Engineer: The target is a pentapeptide repeat-containing protein from Cyanophyceae.

Target sequence: MDVEEFFRRYEAGERDFSGVDLSGANLEGVVLEDVNFVGADLSGASLCEASLNRVDLSKAELSGASFSEAGLVEVNLTGAILTNTFFGEPCMRRVNLTRVDLSEVNILWIENERRIKGIILCDTTMPDGTIRNDHCI

Starting binder: MKMIKELMELLRELKRAIKKQNSEEALEILREIRRILFEMDDDDPERIFLLVSQFRYVIKRNGITPENREELLETVQEIMEELSQ

Analyst: Every structure here is predicted, and every binding outcome is computed from those structures rather than measured.

Engineer: Round one makes F38L and S53T in the binder. What happens?

Analyst: The pair ranks far worse. In helix 2, the binder's Phe38 lies against the target's Val73, Cys91, Met92 and Arg93, while Ser53 in helix 3 hydrogen-bonds to target Ser51. The variant has no reliable placement. Leucine may be too short, or threonine's methyl may crowd its site.

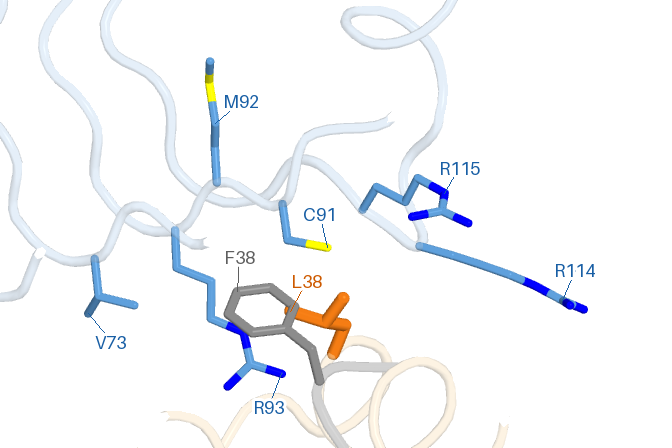
F38L near target Val73, Cys91, Met92 and Arg93, with the old side chain gray, the new one orange and target residues blue. In every panel, a dashed line is a polar contact in that particular model; only those that persist from model to model count as bonds in the text.

Engineer: What about R35E with Y57R?

Analyst: They are predicted to impair binding severely, and the docking becomes uncertain. Binder Arg35 sits beside target Arg115, so an acid looks attractive there. However, Tyr57 covers the target's Gly29 and Val30, a surface that probably suits a ring better than a charge. Either edit could be responsible.

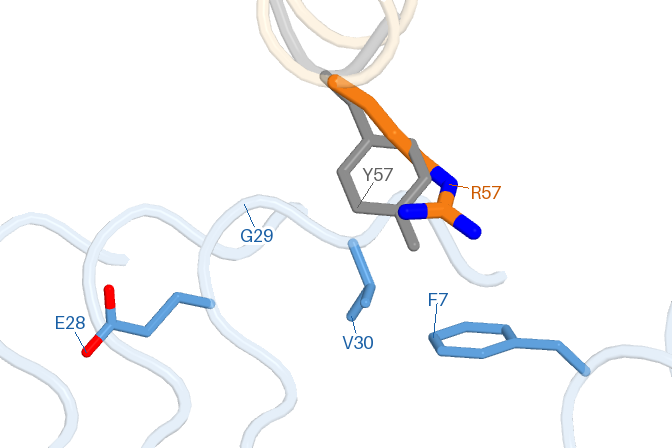
Y57R, laid onto the earlier pose, near target Glu28, Gly29 and Val30.

Engineer: And E46N with L50M, both in helix 3?

Analyst: The ranking is about level, so the template, our best design so far, stays. Asn46 gives up the glutamate's hydrogen bond to target Asn53 and salt bridge to Arg54. Met50 rests on target Glu33, which leucine only grazes, and binder Pro45 reaches target Val73. Gains may offset losses.

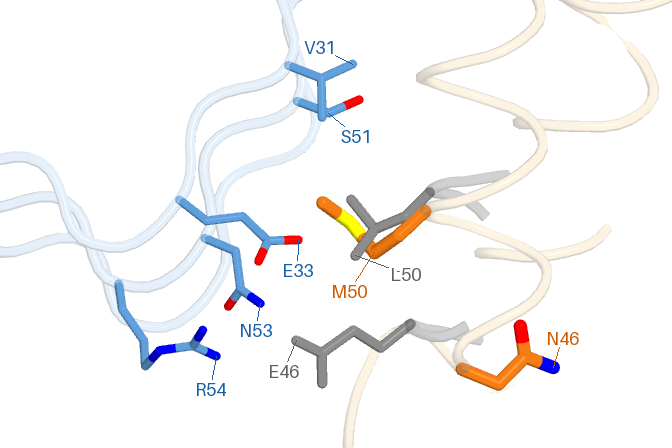
L50M and E46N near target Glu33, Asn53 and Arg54.

Engineer: How do E39K and L50N fare?

Analyst: They rank worse, with no dependable pose. Binder Glu39 forms salt bridges with the target's Arg114 and Arg115, which would probably repel lysine. Asn50 also puts a polar group where leucine skims the target's strands.

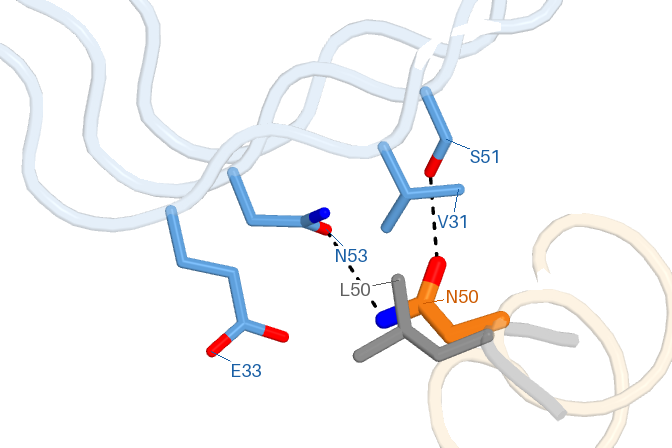
L50N near target Val31, Glu33, Ser51 and Asn53.

Engineer: Next is F38R with F49G.

Analyst: Expected affinity falls sharply, and the binder has no clear placement. Arg38 would bring positive charge to a partly nonpolar patch bordered by target arginines. Gly49 removes a ring lightly touching target Ser51 and Gly71, and may loosen helix 3.

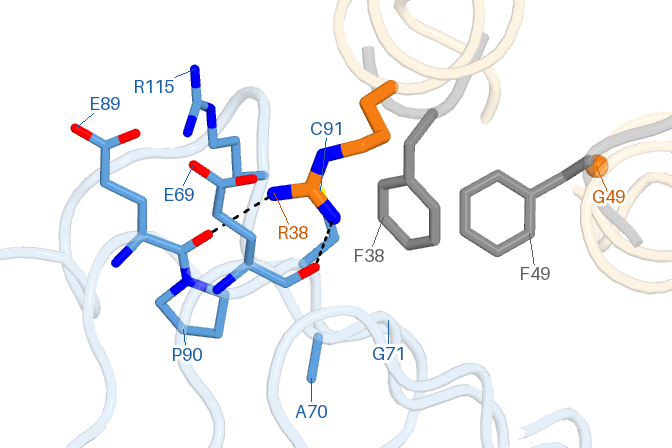
F38R and F49G near target Gly71, Cys91 and Arg115.

Engineer: What do F38E and Y57S do?

Analyst: This variant ranks far worse too, and its position is unresolved. Both edits remove aromatic packing, from the target's Val73 and Cys91 at one site and its Gly29 and Val30 at the other. A charged glutamate and a small serine are probably poor substitutes.

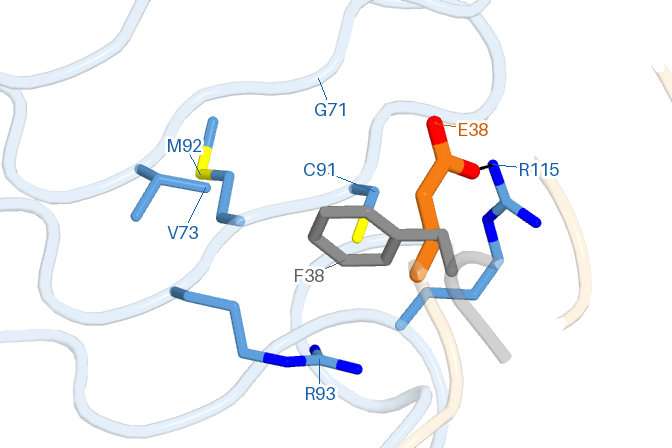
F38E near target Val73, Cys91, Met92 and Arg93.

Engineer: How about D41S and F49L?

Analyst: Predicted binding is essentially unchanged, and neither is kept. In the loop after helix 2, Ser41 trades aspartate's salt bridge with target Lys117 for backbone hydrogen bonds to Arg93 and Lys117. Leu49 makes no lasting contact, while binder Asp44 pairs with target Arg94. The loop seems able to find alternative partners.

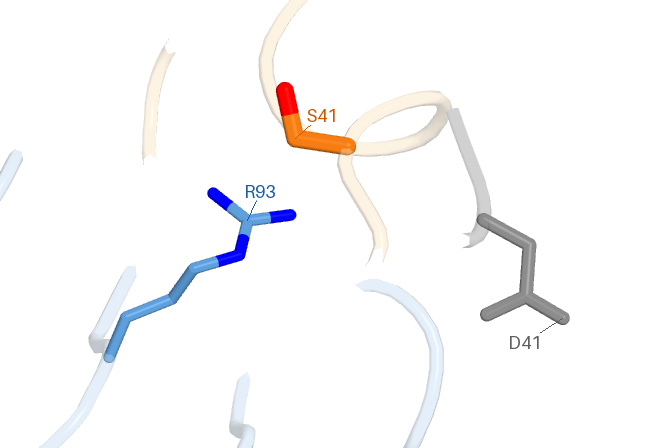
D41S near target Arg93, with the old binder laid onto the new pose.

Engineer: What comes of F38M with L50V?

Analyst: They are expected to enhance affinity greatly, and both enter the template. Met38 packs against target Cys91 and Arg115, while Val50 touches as lightly as leucine does. Binder Phe49 settles on target Gly71, and Met40 gains a backbone hydrogen bond to target Lys117, although two hydrogen bonds to target Ser51 disappear. Flexible, nonpolar methionine may let the helices seat better, but valine could contribute too.

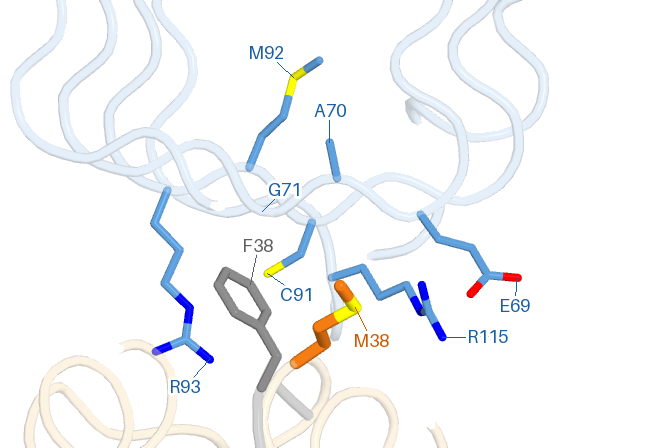
F38M near target Glu69, Cys91, Arg93 and Arg115.

Engineer: On that template, what about L37Q and F49Y?

Analyst: The result ranks far worse, without a trustworthy pose. Binder Phe49 lies on target Gly71, where there may be no room for tyrosine's hydroxyl. Leu37 only brushes target Arg93, so a polar glutamine there might instead disturb the binder's own packing.

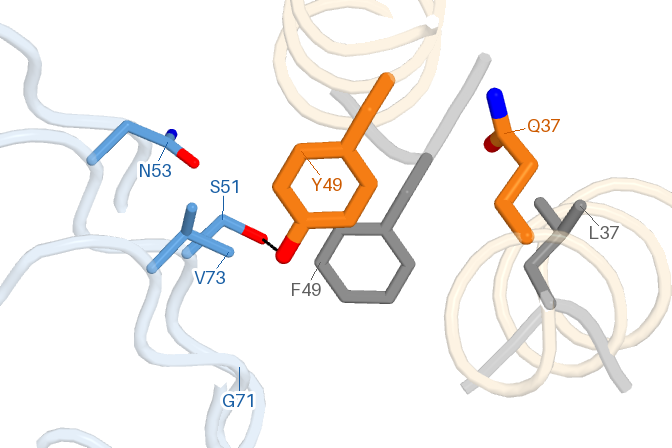
F49Y and L37Q near target Ser51, Asn53, Gly71 and Val73.

Engineer: And R31K with E39W?

Analyst: Predicted binding suffers badly, and no convincing arrangement emerges. Arg31 in helix 2 bridges the target's Glu49 and Glu69; lysine keeps the charge but may not span both. Trp39 removes the acid that pairs with target Arg114 and Arg115.

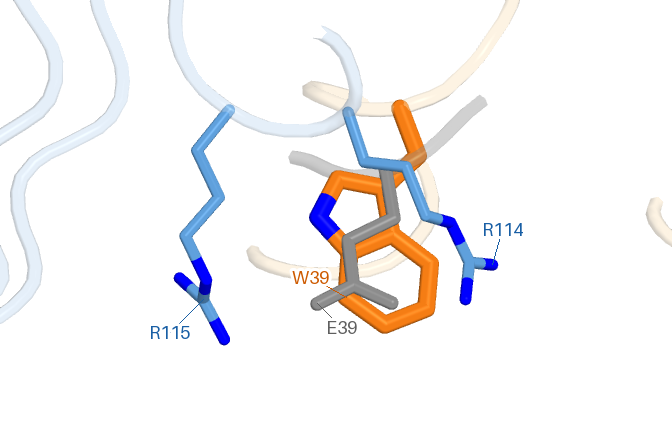
E39W near target Arg114 and Arg115.

Engineer: Where do E46W and R56N land?

Analyst: They rank far worse. Trp46 packs against target Asn53, Gly71 and Val73, but forfeits the salt bridge that glutamate makes with Arg94 in this template. Asn56 hardly reaches target Glu49, arginine's partner, and binder Lys60 switches to that residue from Glu28. The added packing apparently cannot repay the lost charge pairs.

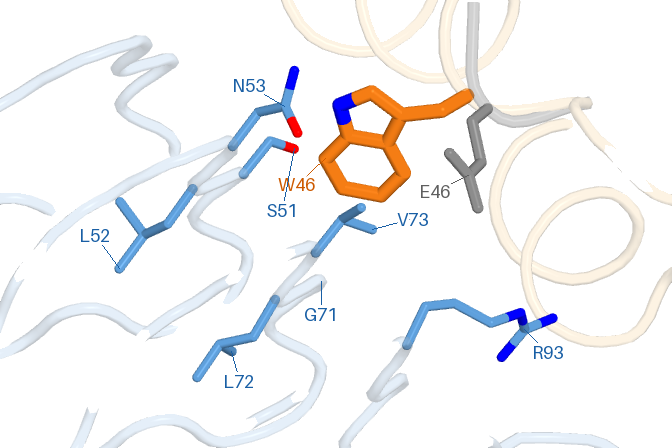
E46W near target Asn53, Gly71, Val73 and Arg93.

Engineer: What happens with R34M and F49W?

Analyst: They are expected to reduce affinity steeply, and the pose is in doubt. Binder Arg34 hydrogen-bonds to the backbone of target Glu49, Ala50 and Glu69, which methionine's side chain cannot reproduce. Tryptophan may also be too large to lie over target Gly71.

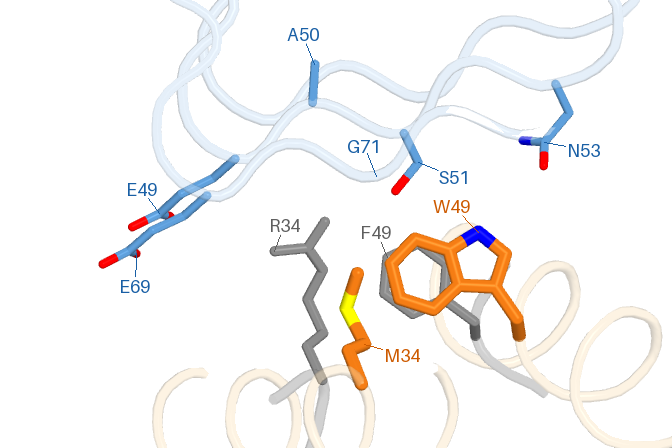
F49W and R34M near target Glu49, Ala50, Glu69 and Gly71.

Engineer: Next come E39D and V50L.

Analyst: The ranking scarcely moves, so the template stands. Asp39 keeps the salt bridge to target Arg115 but loses Arg114, and Leu50 leans on target Glu33. A shorter acid seems adequate. Restoring leucine without an evident cost also hints that Met38 supplies the earlier gain, though the accompanying edit clouds the comparison.

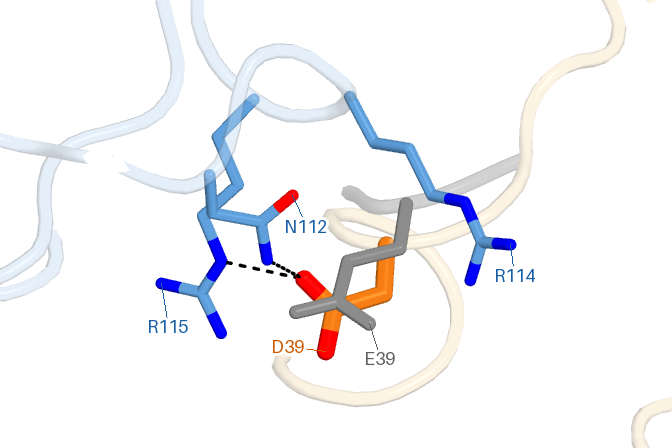
E39D near target Asn112, Arg114 and Arg115.

Engineer: What about D43K and P45A, at the start of helix 3?

Analyst: They are predicted to improve binding, and both join the template. Neither original residue holds a steady target contact, nor does Ala45, and Lys43 actually sits near the like charge of target Arg94. Binder Asp41 gains packing on target Lys117 as Met40 loses its hydrogen bond there. These contacts do not explain the gain; a change in local backbone shape is one possibility.

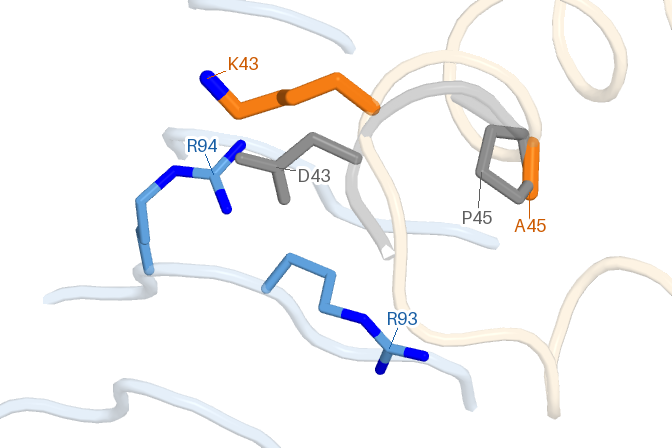
D43K and P45A near target Arg93 and Arg94.

Engineer: How does M40Q do alongside E46W?

Analyst: It ranks far worse than the new template. Gln40 preserves the backbone hydrogen bond to target Arg93. Trp46 leaves target Arg93 and Arg94 for Gly71 and Val73, while binder residues 34, 38 and 39 each lose a contact. The bulky ring may shift helix 2, though it is never tested alone.

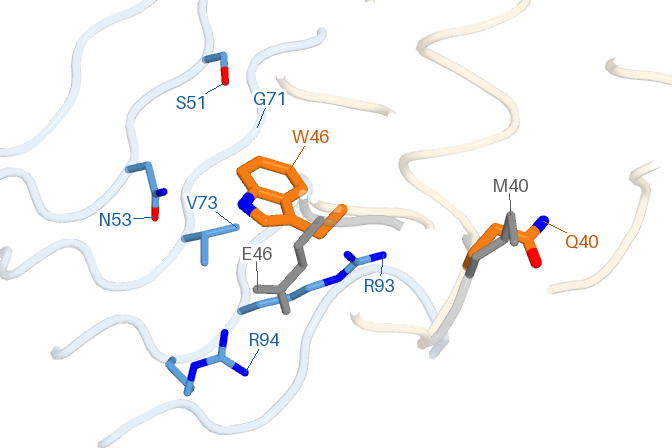
E46W and M40Q near target Gly71, Val73, Arg93 and Arg94.

Engineer: And E39S with K60D?

Analyst: Expected affinity drops heavily. Ser39 only just reaches target Arg114, losing both arginine salt bridges, and Asp60 abandons lysine's pairing with target Glu28. Binder Met38 also comes away from target Arg115. Charge pairs vanish at both ends of the interface, which plausibly explains the drop.

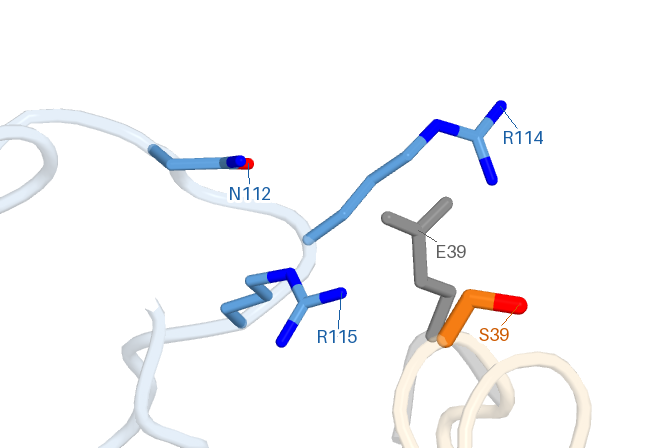
E39S near target Asn112, Arg114 and Arg115.

Engineer: What is the effect of R35Q and M40K?

Analyst: Predicted binding holds about steady, and they are not adopted. Gln35 replaces a salt bridge to target Glu69 and an unfavorable approach to Arg115 with hydrogen bonds to both. Lys40 retains the backbone bond to target Arg93, which needs no particular side chain. Elsewhere, binder Asp41 gains a bridge to target Arg93 and Arg31 loses one to target Glu49.

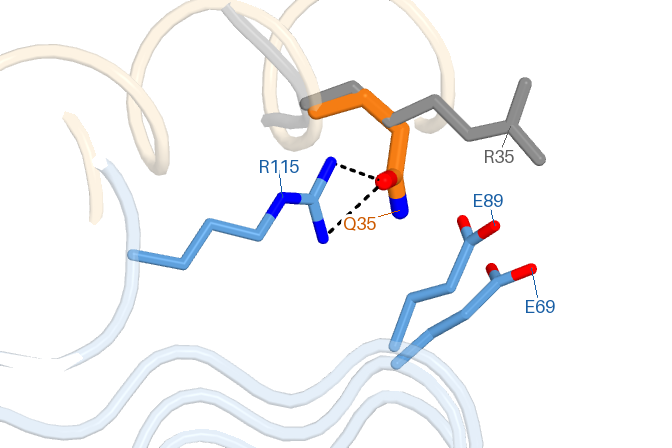
R35Q near target Glu69, Glu89 and Arg115.

Engineer: How about E39Q with Q54D?

Analyst: That pair ranks far worse. Gln39 has glutamate's shape and still rests on target Arg114, but both salt bridges go, as does binder Met38's contact with target Arg115. Asp54 largely loses glutamine's packing on target Val31. This suggests that charge matters at binder position 39, although Asp54 may share the cost.

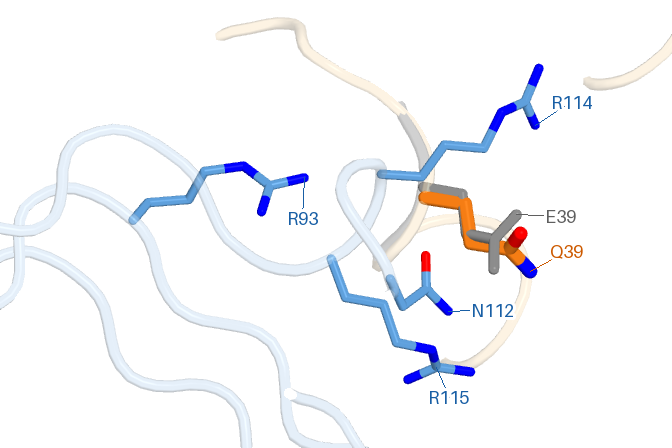
E39Q near target Arg93, Arg114 and Arg115.

Engineer: What do R35E and E46I give?

Analyst: They are predicted to impair binding greatly, leaving the docking unsettled. Glu35 could attract target Arg115, but would face the negative charge of Glu69. Ile46 cannot maintain the salt bridge with target Arg94. Their separate effects are unknown.

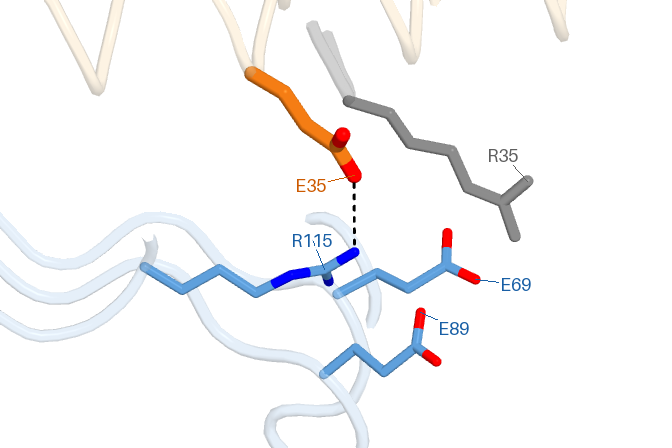
R35E near target Glu69, Glu89 and Arg115.

Engineer: Which design is best overall?

Analyst: The template carrying F38M, L50V, D43K and P45A. It ranks far better than the start and has a confidently predicted interface.

Final sequence: MKMIKELMELLRELKRAIKKQNSEEALEILREIRRILMEMDDKDAERIFVLVSQFRYVIKRNGITPENREELLETVQEIMEELSQ

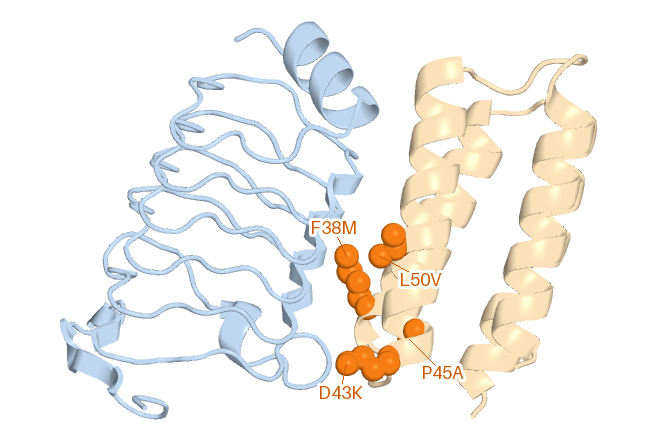
The whole final complex, with the target pale blue, the binder pale orange and side chains that differ from the start as orange spheres.

Engineer: So what does this target want from a binder?

Analyst: The edits come in pairs, so single-position preferences are inferences. On helix 2, the predictions favor Arg31 facing the target's Glu49 and Glu69, Arg34 bonding to the nearby target backbone, methionine at 38 against target Cys91, and an acid at 39 for target Arg114 and Arg115. Binder position 35 accepts arginine or glutamine.

On helix 3, they favor Glu46 beside target Arg94, Phe49 over target Gly71, Gln54 on target Val31 and Tyr57 over target Gly29 and Val30. Binder Arg56 and Lys60 pair with the target's Glu49 and Glu28. Lys43 and Ala45 help as a pair, for unclear reasons. Binder positions 40 and 41 look more forgiving, and 50 accepts several nonpolar residues.

The predictions weigh against removing the acid at binder position 39, introducing one at 35 or 60, or placing leucine or a charge at 38. They also disfavor bulky nonpolar residues at 46, glycine or larger rings at 49, and loss of the ring at 57.